The target is a transcriptional regulator from Hyphomicrobiales with an XRE-family helix-turn-helix domain; the sequence here may be only one domain of the protein. The site combines helical surface, short strands and neighboring loops.

Target sequence: MLQANQIRAARALLNWSQSELVEKTGLSLTTVRRMEDEKIGPERSSAGNVATVTKVLEEAGILFLEAGHAIEGGPGVRMVK

Starting antibody Fv: VH: QVQLVQSGAEVKKPGSSVKVSCKASGGTFRYYVISWVRQAPGQGLEWMGWIVAYNGITNYAQKFQGRVIITADESSNTAYMELNSLKSEDTAVYYCAKRAYYYGGGVILLRGRPIGIWGQGTMVTVSS VL: DIVLTQTPLSLPVSLGDQASISCRSSQSLVDSNGNSYLHWYLQKPGQSPKLLIYKASNRFSGVPDRFSGSGSGTDFTLKISRVEAEDLGVYFCSQSYNFKDITFGAGTKLELK

Predicted structure:
């Protein structure tokens, strides 16, 4: 399941503002800000809202992986959690 | 290390379909992005599409949209490419290939990542 | 679609020669961070393609340093400082500028004179 820092990292990789994520998901800015807040996070949002954010980011070319997992096969980048 | 092993050569009649398999080993298949690329005899490489294994998201080259179906089965660590309404021009070697990346604890942007590890290829011949 | 035009299509050489292969893109492959999403592959006879150079100039693991890539934006070059027998085959450039579309050049056959 997504963590707040993963959502922020995904937006940074896509070069999206929070407003772009709002536009793409149809969620409120308050909802997006709460999901990205380290103290609140996506676990305090509805499952439907979390699924919507996840799907939008994945369809834009983001791959979410479990922490500490390594895949071989050539060049890659390590992301900020 | 990652290996991709493809199903054997096929001979097909025009108008039929072919489904080529690509079995992965040596890594965590659910996190693979598998591309399909074909090469007609004496010709260059032509990208057909890709799939993200764990979520099933696909993208198809415009030329193949509507004729190609790419799927992935996590239970067998296998990706599939099905090409419908075959014509003689579809005679080619079909490759599966894994997009290259390395990660830790994270989030990967697929943009800019090259195709890395390739399967051995599957010859598909379309003739009457 | 982003079109990649390779020149030459055939490059006859003697072993030990320097070889130079060009790839031109119909549009810029550089992003705002300066990354050029142009890659080079070698396909030896009877084999599948293998990655040599990624993001214009970075050698993939295990690739000898006689291979070098250069260029940015639309014009890219692969150089081999001293051609060896195992370097013979067809070289392809490829782009991955956006995550949805990948295209290839037509290939350059490096072959003995």
């Amino acid at each position: 399941m997504l963590q707040a820092n993963q959502i922020r990292a995904a937006r940074a990789l896509l070069n999206w503002s929070q407003s772009e994520l709002v536009e793409k998901t149809g969620l409120s800015l308050t909802t997006v800000r709460r999901m990205e807040d380290e103290k609140i996070g996506p676990e305090r949002s509805s499952a439907g809202n979390v699924a919507t954010v996840t799907k939008v980011l994945e369809e834009a070319g983001i791959l979410f992986l479990e922490a500490g997992h390594a895949i071989e096969g050539g060049p890659g980048v390590r992301m900020v959690k | 290390q990652v290996q991709l092993v493809q199903s054997g050569a096929e001979v097909k009649k025009p108008g039929s379909s072919v489904k080529v398999s690509c079995k992965a080993s040596g890594g965590t298949f659910r996190y693979y992005v598998i591309s399909w690329v074909r090469q007609a005899p004496g010709q260059g490489l032509e990208w057909m599409g890709w799939i993200v294994a764990y979520n099933g998201i696909t993208n198809y080259a415009q030329k193949f949209q509507g004729r190609v179906i790419i799927t992935a089965d996590e239970s067998s660590n296998t990706a599939y490419m099905e090409l419908n309404s075959l014509k003689s021009e579809d005679t080619a070697v079909y490759y599966c290939a894994k997009r290259a990346y390395y990660y830790g604890g994270g989030v990967i942007l697929l943009r800019g990542r090259p195709i890395g590890i390739w399967g051995q290829g599957t010859m598909v011949t379309v003739s009457s | 679609d982003i079109v990649l035009t390779q020149t030459p299509l055939s490059l006859p050489v003697s072993l030990g020669d320097q070889a130079s292969i060009s790839c031109r893109s119909s549009q810029s492959l550089v992003d705002s961070n300066g990354n050029s999403y142009l890659h080079w592959y070698l396909q030896k006879p009877g084999q599948s393609p293998k990655l040599l150079i990624y993001k214009a100039s970075n050698r993939f693991s295990g690739v000898p340093d006689r291979f070098s890539g250069s260029g940015s934006g639309t014009d890219f070059t692969l150089k081999i400082s001293r051609v060896e027998a195992e370097d013979l085959g067809v070289y392809f450039c490829s782009q991955s500028y956006n995550f949805k579309d990948i295209t290839f050049g037509a290939g350059t056959k490096l072959e003995l004179k």

Numbering is sequential along each chain, and residues without a heavy-chain or light-chain label belong to the target. All structures and changes in binding are computed, not measured.

## Variant 1

What does heavy-chain I108E, in CDR-H3, do to the starting design?

The predicted effect is negative. The isoleucine lies against Leu63 and Leu65 and shares a backbone hydrogen bond with Leu63. The variant cannot be placed reliably, but a charge probably suits these leucines poorly. The start remains the working design.

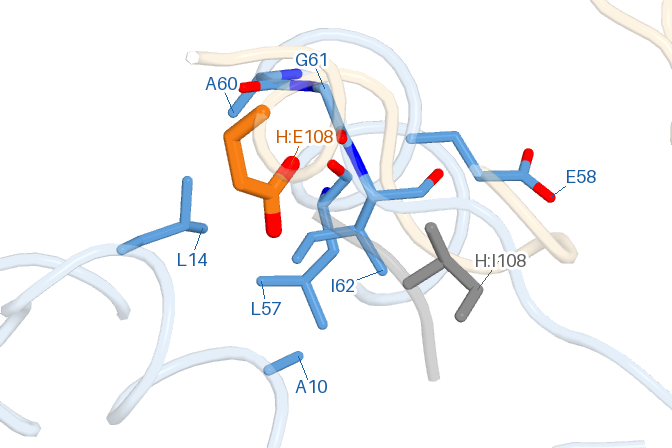
Heavy-chain I108E overlaid on the earlier pose near Ala60, Gly61 and Ile62, with the old side chain gray, the new orange and the target blue. Only one of the repeated predictions is pictured each time, with dashes for its possible hydrogen bonds; only those that persist from model to model count as bonds in the text.

## Variant 2

How does heavy-chain Y54W, in CDR-H2, fare?

It comes out behind in the prediction and is dropped. The tyrosine hydrogen-bonds to Glu58 and touches Leu63. Tryptophan's placement is uncertain; its bulk or missing hydroxyl may be responsible.

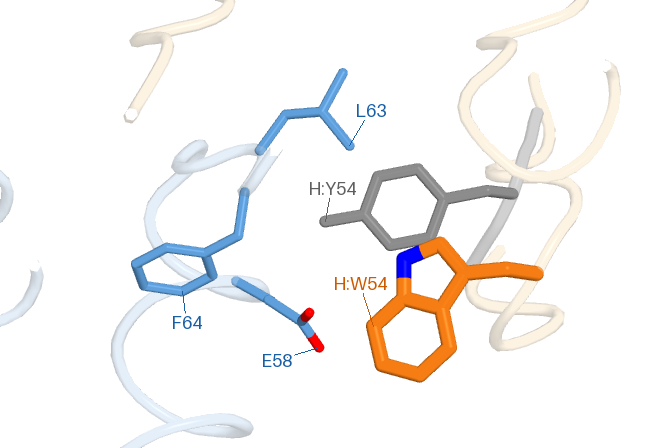
Heavy-chain Y54W beside Glu58, Leu63 and Phe64.

## Variant 3

What follows from heavy-chain G26V, in CDR-H1?

It is predicted to be tolerated, without gain. Neither residue makes lasting contact with the target, which may explain the indifference. Glycine stays.

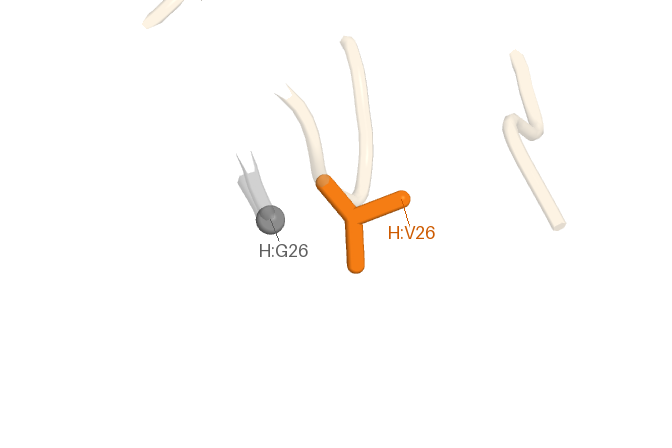
Heavy-chain G26V, with no target residue close enough to draw.

## Variant 4

What is the effect of light-chain F99D, in CDR-L3?

The substitution is predicted to be damaging and is discarded. The phenylalanine covers Ala60 and Gly61. No dependable pose emerges with aspartate, plausibly because those residues offer no compensating charge.

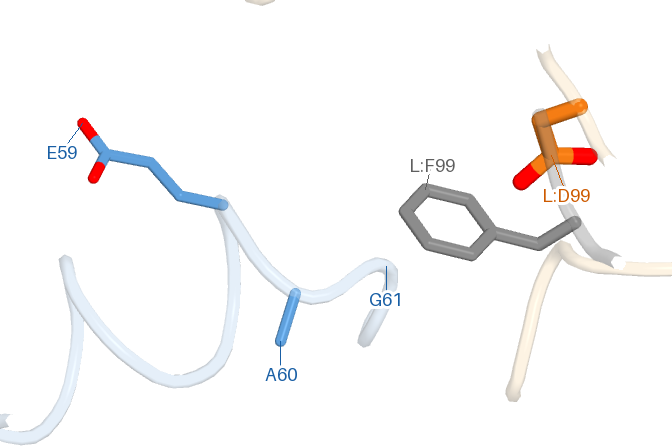
Light-chain F99D near Glu59, Ala60 and Gly61.

## Variant 5

How does heavy-chain R99L, in CDR-H3, compare?

It comes out ahead in the prediction and becomes the working design. The contacts do not explain why: neither residue steadily touches the target, and heavy-chain Tyr102 loses its hydrogen bond to Arg78. An effect on loop shape is possible.

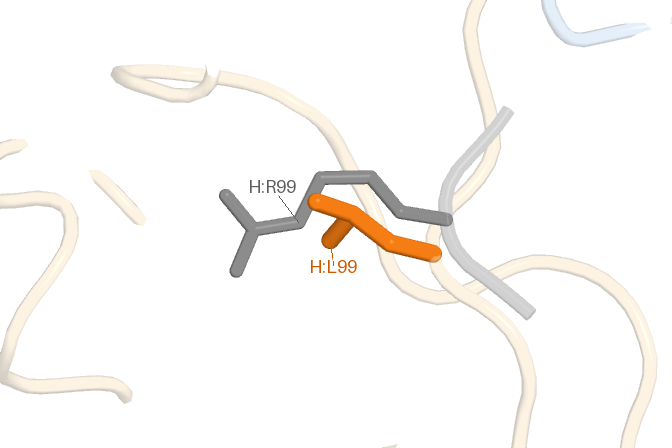
Heavy-chain R99L, with no target residue within drawing range.

## Variant 6

What happens when heavy-chain Y101F, G106S and V107T are combined in CDR-H3?

The predicted effect is strongly negative, and none is kept. Beforehand, the tyrosine touches Leu63 and Ile71, the glycine backbone bonds to Leu65, and the valine nestles among Gln6, Ala9, Ala10, Leu13, Ile62 and Phe64. Threonine's hydroxyl may be unwelcome in that largely nonpolar pocket, but the new pose is uncertain and no substitution is isolated.

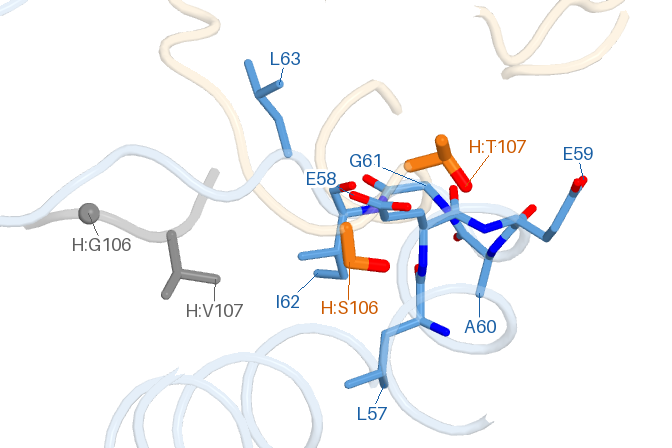
Heavy-chain V107T and G106S overlaid on the earlier pose, with target residues Leu57 through Leu63.

## Variant 7

What comes of heavy-chain Y102E and R113S, in CDR-H3, together with light-chain F99Y?

This variant comes out far ahead in the prediction, and all three substitutions enter the working design. Heavy-chain Tyr102 rested on Gly73, Gly74 and Pro75, whereas the glutamate only grazes Leu13, Val77, Arg78 and Met79. Heavy-chain position 113 has no persistent contact before or after. Light-chain Tyr99 still covers Gly61 and adds a hydrogen bond to the Glu58 backbone.

The antibody also shifts. Heavy-chain Val52 meets Leu63, heavy-chain Lys98 bonds to the Lys81 backbone, and heavy-chain Tyr54 leaves Glu58 and Leu63 for Glu66, whose backbone loses a bond from heavy-chain Tyr31. The gain may reflect this reseating, and no single substitution can be credited.

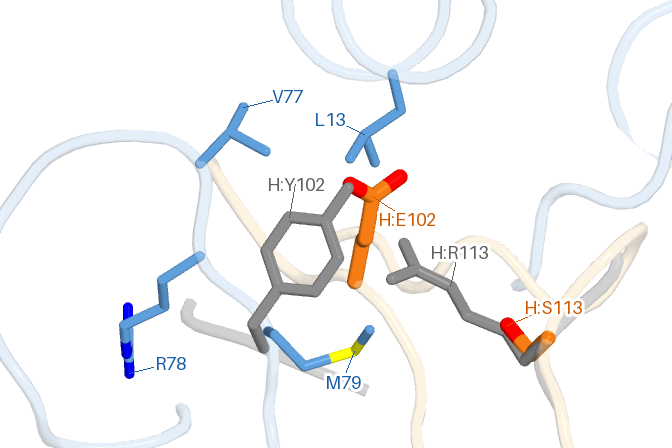
Heavy-chain Y102E and R113S, with the old binder overlaid on the new pose and Leu13, Val77, Arg78 and Met79 drawn.

## Variant 8

Where does heavy-chain G105T, in CDR-H3, leave the design?

Far behind in the prediction, so glycine stays. The glycine brushes Asn5, Gln6 and Ala9, while threonine holds no contact and the pose moves. Heavy-chain Tyr31 replaces heavy-chain Tyr54 at Glu66, heavy-chain Tyr103 leaves Leu65, and heavy-chain Ile108 leaves Ile71. The loop may need glycine's smallness or flexibility.

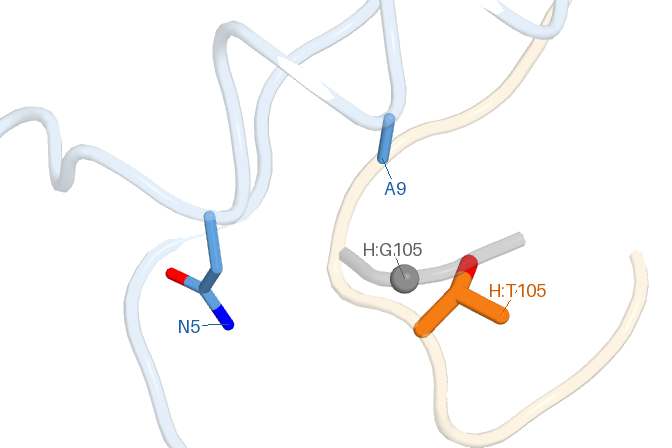
Heavy-chain G105T near Asn5 and Ala9.

## Variant 9

What does heavy-chain V107L do?

It is predicted to be severely damaging and is rejected. Valine fits among Gln6, Ala9, Leu13, Ile62 and Phe64. Leucine, also nonpolar but longer and differently branched, yields no reliable pose, suggesting that this pocket selects for shape.

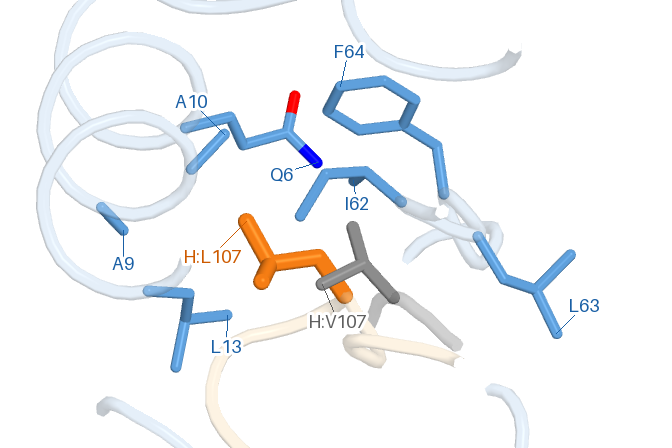
Heavy-chain V107L among Gln6, Ala9, Leu13, Ile62 and Phe64.

## Variant 10

How does light-chain Y99H fare?

The predicted effect is neutral, and tyrosine is retained. Histidine keeps the Gly61 contact but lacks the bond to Glu58, while heavy-chain Leu109 gains contact with Leu14. Considering the earlier aspartate, a ring here may matter more than that hydrogen bond.

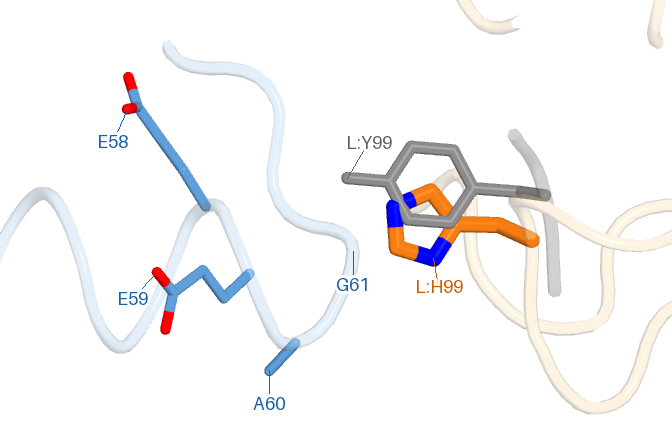
Light-chain Y99H beside Glu58, Glu59, Ala60 and Gly61.

## Variant 11

What results from heavy-chain L99D, A100G and L109I, all in CDR-H3?

Together they come out far behind in the prediction and are dropped. In the working design, heavy-chain Leu99 skims Val80 and Lys81, heavy-chain Ala100 touches Lys81, and heavy-chain Leu109 meets Leu13. With no trustworthy pose for the variant, added charge, a looser backbone and altered branching all remain possible causes.

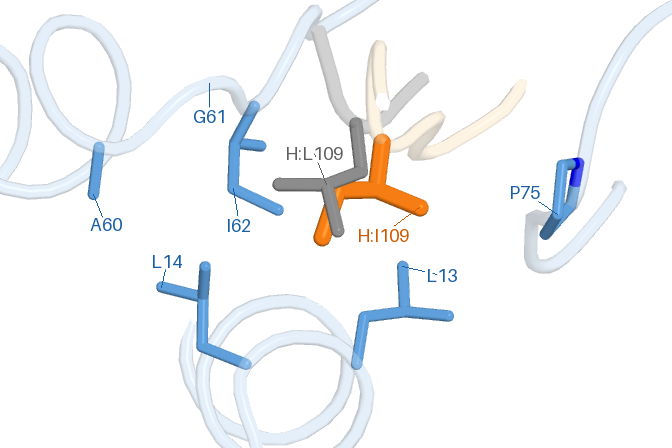
Heavy-chain L109I near Leu13, Leu14 and Ile62.

## Variant 12

What about heavy-chain Y31K, in CDR-H1?

The predicted effect is sharply negative, so tyrosine stays. Its ring lies against His69 and Ile71. The lysine variant cannot be positioned with confidence; a flexible, charged chain probably replaces that flat surface poorly.

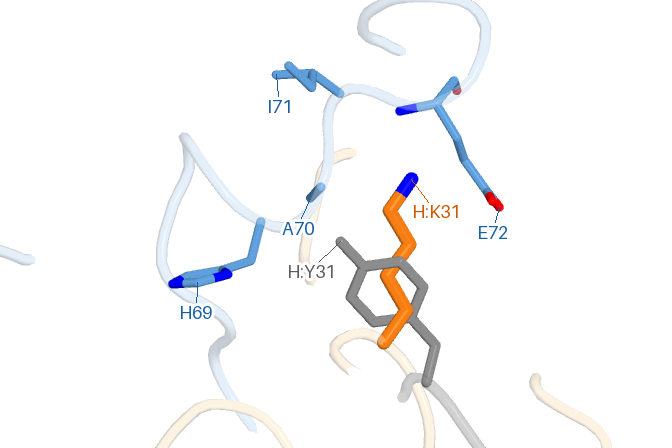
Heavy-chain Y31K beside His69, Ala70, Ile71 and Glu72.

## Variant 13

How does heavy-chain V107F compare with the working design?

It comes out far behind in the prediction and is set aside. Phenylalanine gives no settled pose and likely overfills the space valine occupies between Ala9, Leu13, Ile62 and Phe64, consistent with the leucine result.

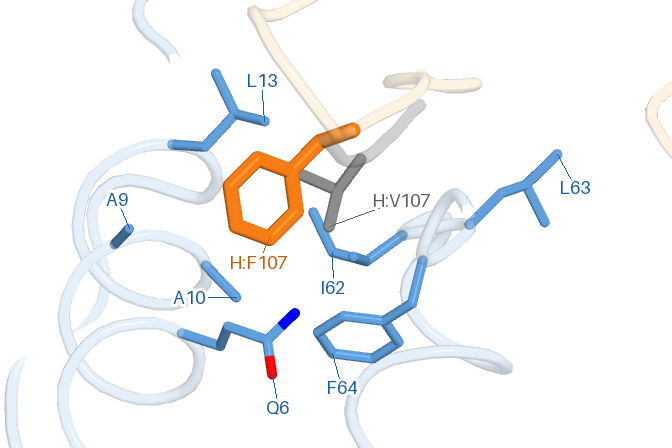
Heavy-chain V107F among Gln6, Ala9, Leu13, Ile62 and Phe64.

## Variant 14

What do heavy-chain Y54W, K98N and Y101M do together?

They are predicted to be damaging and are not kept. Tryptophan retains Glu66 but loses Leu65. Asparagine touches Met79 in place of lysine's contact and hydrogen bond with Lys81. Methionine still touches Val80 but loses Ile71, and its backbone pairs with Arg78 instead of Val80.

Heavy-chain Tyr103 also loses its Leu65 contact and its bonds to the Ile71 and Arg78 backbones. These losses may explain the decline, though the substitutions cannot be separated.

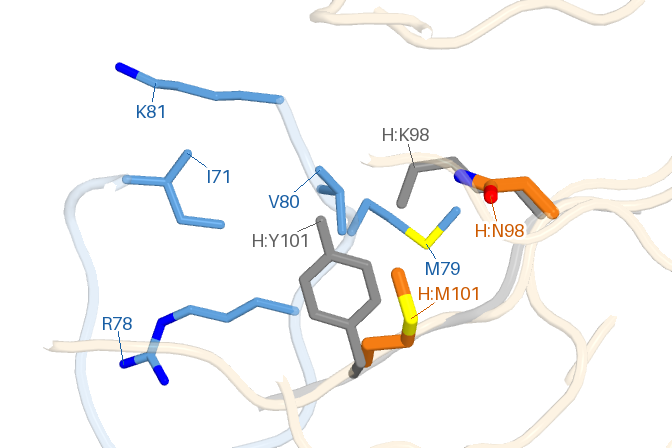
Heavy-chain Y101M and K98N near Ile71, Arg78, Met79, Val80 and Lys81.

## Variant 15

What is the effect of heavy-chain Y101D with light-chain S32I and S61T, in CDR-L1 and CDR-L2?

The predicted effect is large and negative, and the working design stands. Heavy-chain Tyr101 lies against Ile71 and Val80, light-chain Ser32 hydrogen-bonds to Glu20, and light-chain Ser61 just reaches Lys81. The variant's pose is unresolved. Charge beside nonpolar residues and loss of the hydroxyl facing Glu20 could both contribute.

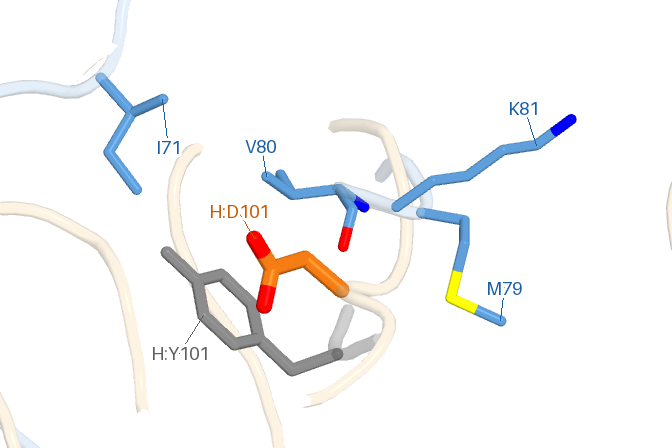
Heavy-chain Y101D overlaid on the earlier pose near Ile71, Met79, Val80 and Lys81.

## What the predictions favor

The best design is variant 7, far ahead of the start in the prediction. It carries heavy-chain R99L, Y102E and R113S and light-chain F99Y.

Final sequence: VH: QVQLVQSGAEVKKPGSSVKVSCKASGGTFRYYVISWVRQAPGQGLEWMGWIVAYNGITNYAQKFQGRVIITADESSNTAYMELNSLKSEDTAVYYCAKLAYEYGGGVILLRGSPIGIWGQGTMVTVSS VL: DIVLTQTPLSLPVSLGDQASISCRSSQSLVDSNGNSYLHWYLQKPGQSPKLLIYKASNRFSGVPDRFSGSGSGTDFTLKISRVEAEDLGVYFCSQSYNYKDITFGAGTKLELK

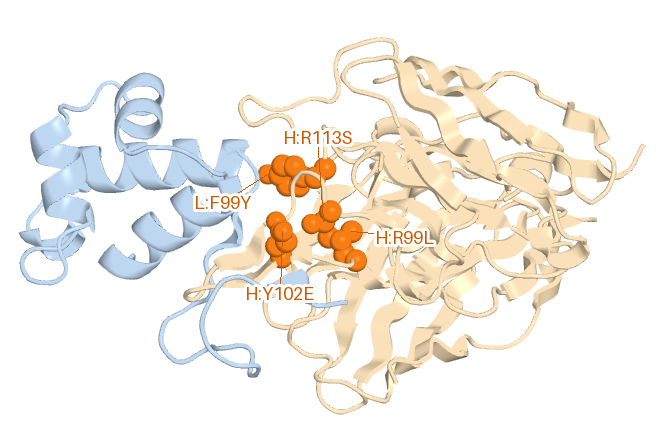
The final complex, with the target pale blue, the binder pale orange and side chains that differ from the start as orange spheres.

CDR-H3 carries the modelled interface. Heavy-chain Gly106, Ile108 and Leu110 pair backbone to backbone with Leu65, Leu63 and Gly61, while heavy-chain Tyr101 and Tyr103 pair with Val80 and Arg78.

On the heavy chain, the predictions favor glycine at 105, a compact valine at 107, a nonpolar side chain at 108, tyrosines at 31 and 54, and leucine over arginine at 99. Tyrosine also appears suitable at heavy-chain 101, though it is only changed in combinations. At light-chain 99, they favor a ring over Gly61, with tyrosine and histidine about equal.

They disfavor enlarging heavy-chain Gly105 or Val107, and placing charge where heavy-chain Tyr31, heavy-chain Ile108 or light-chain Tyr99 covers the target.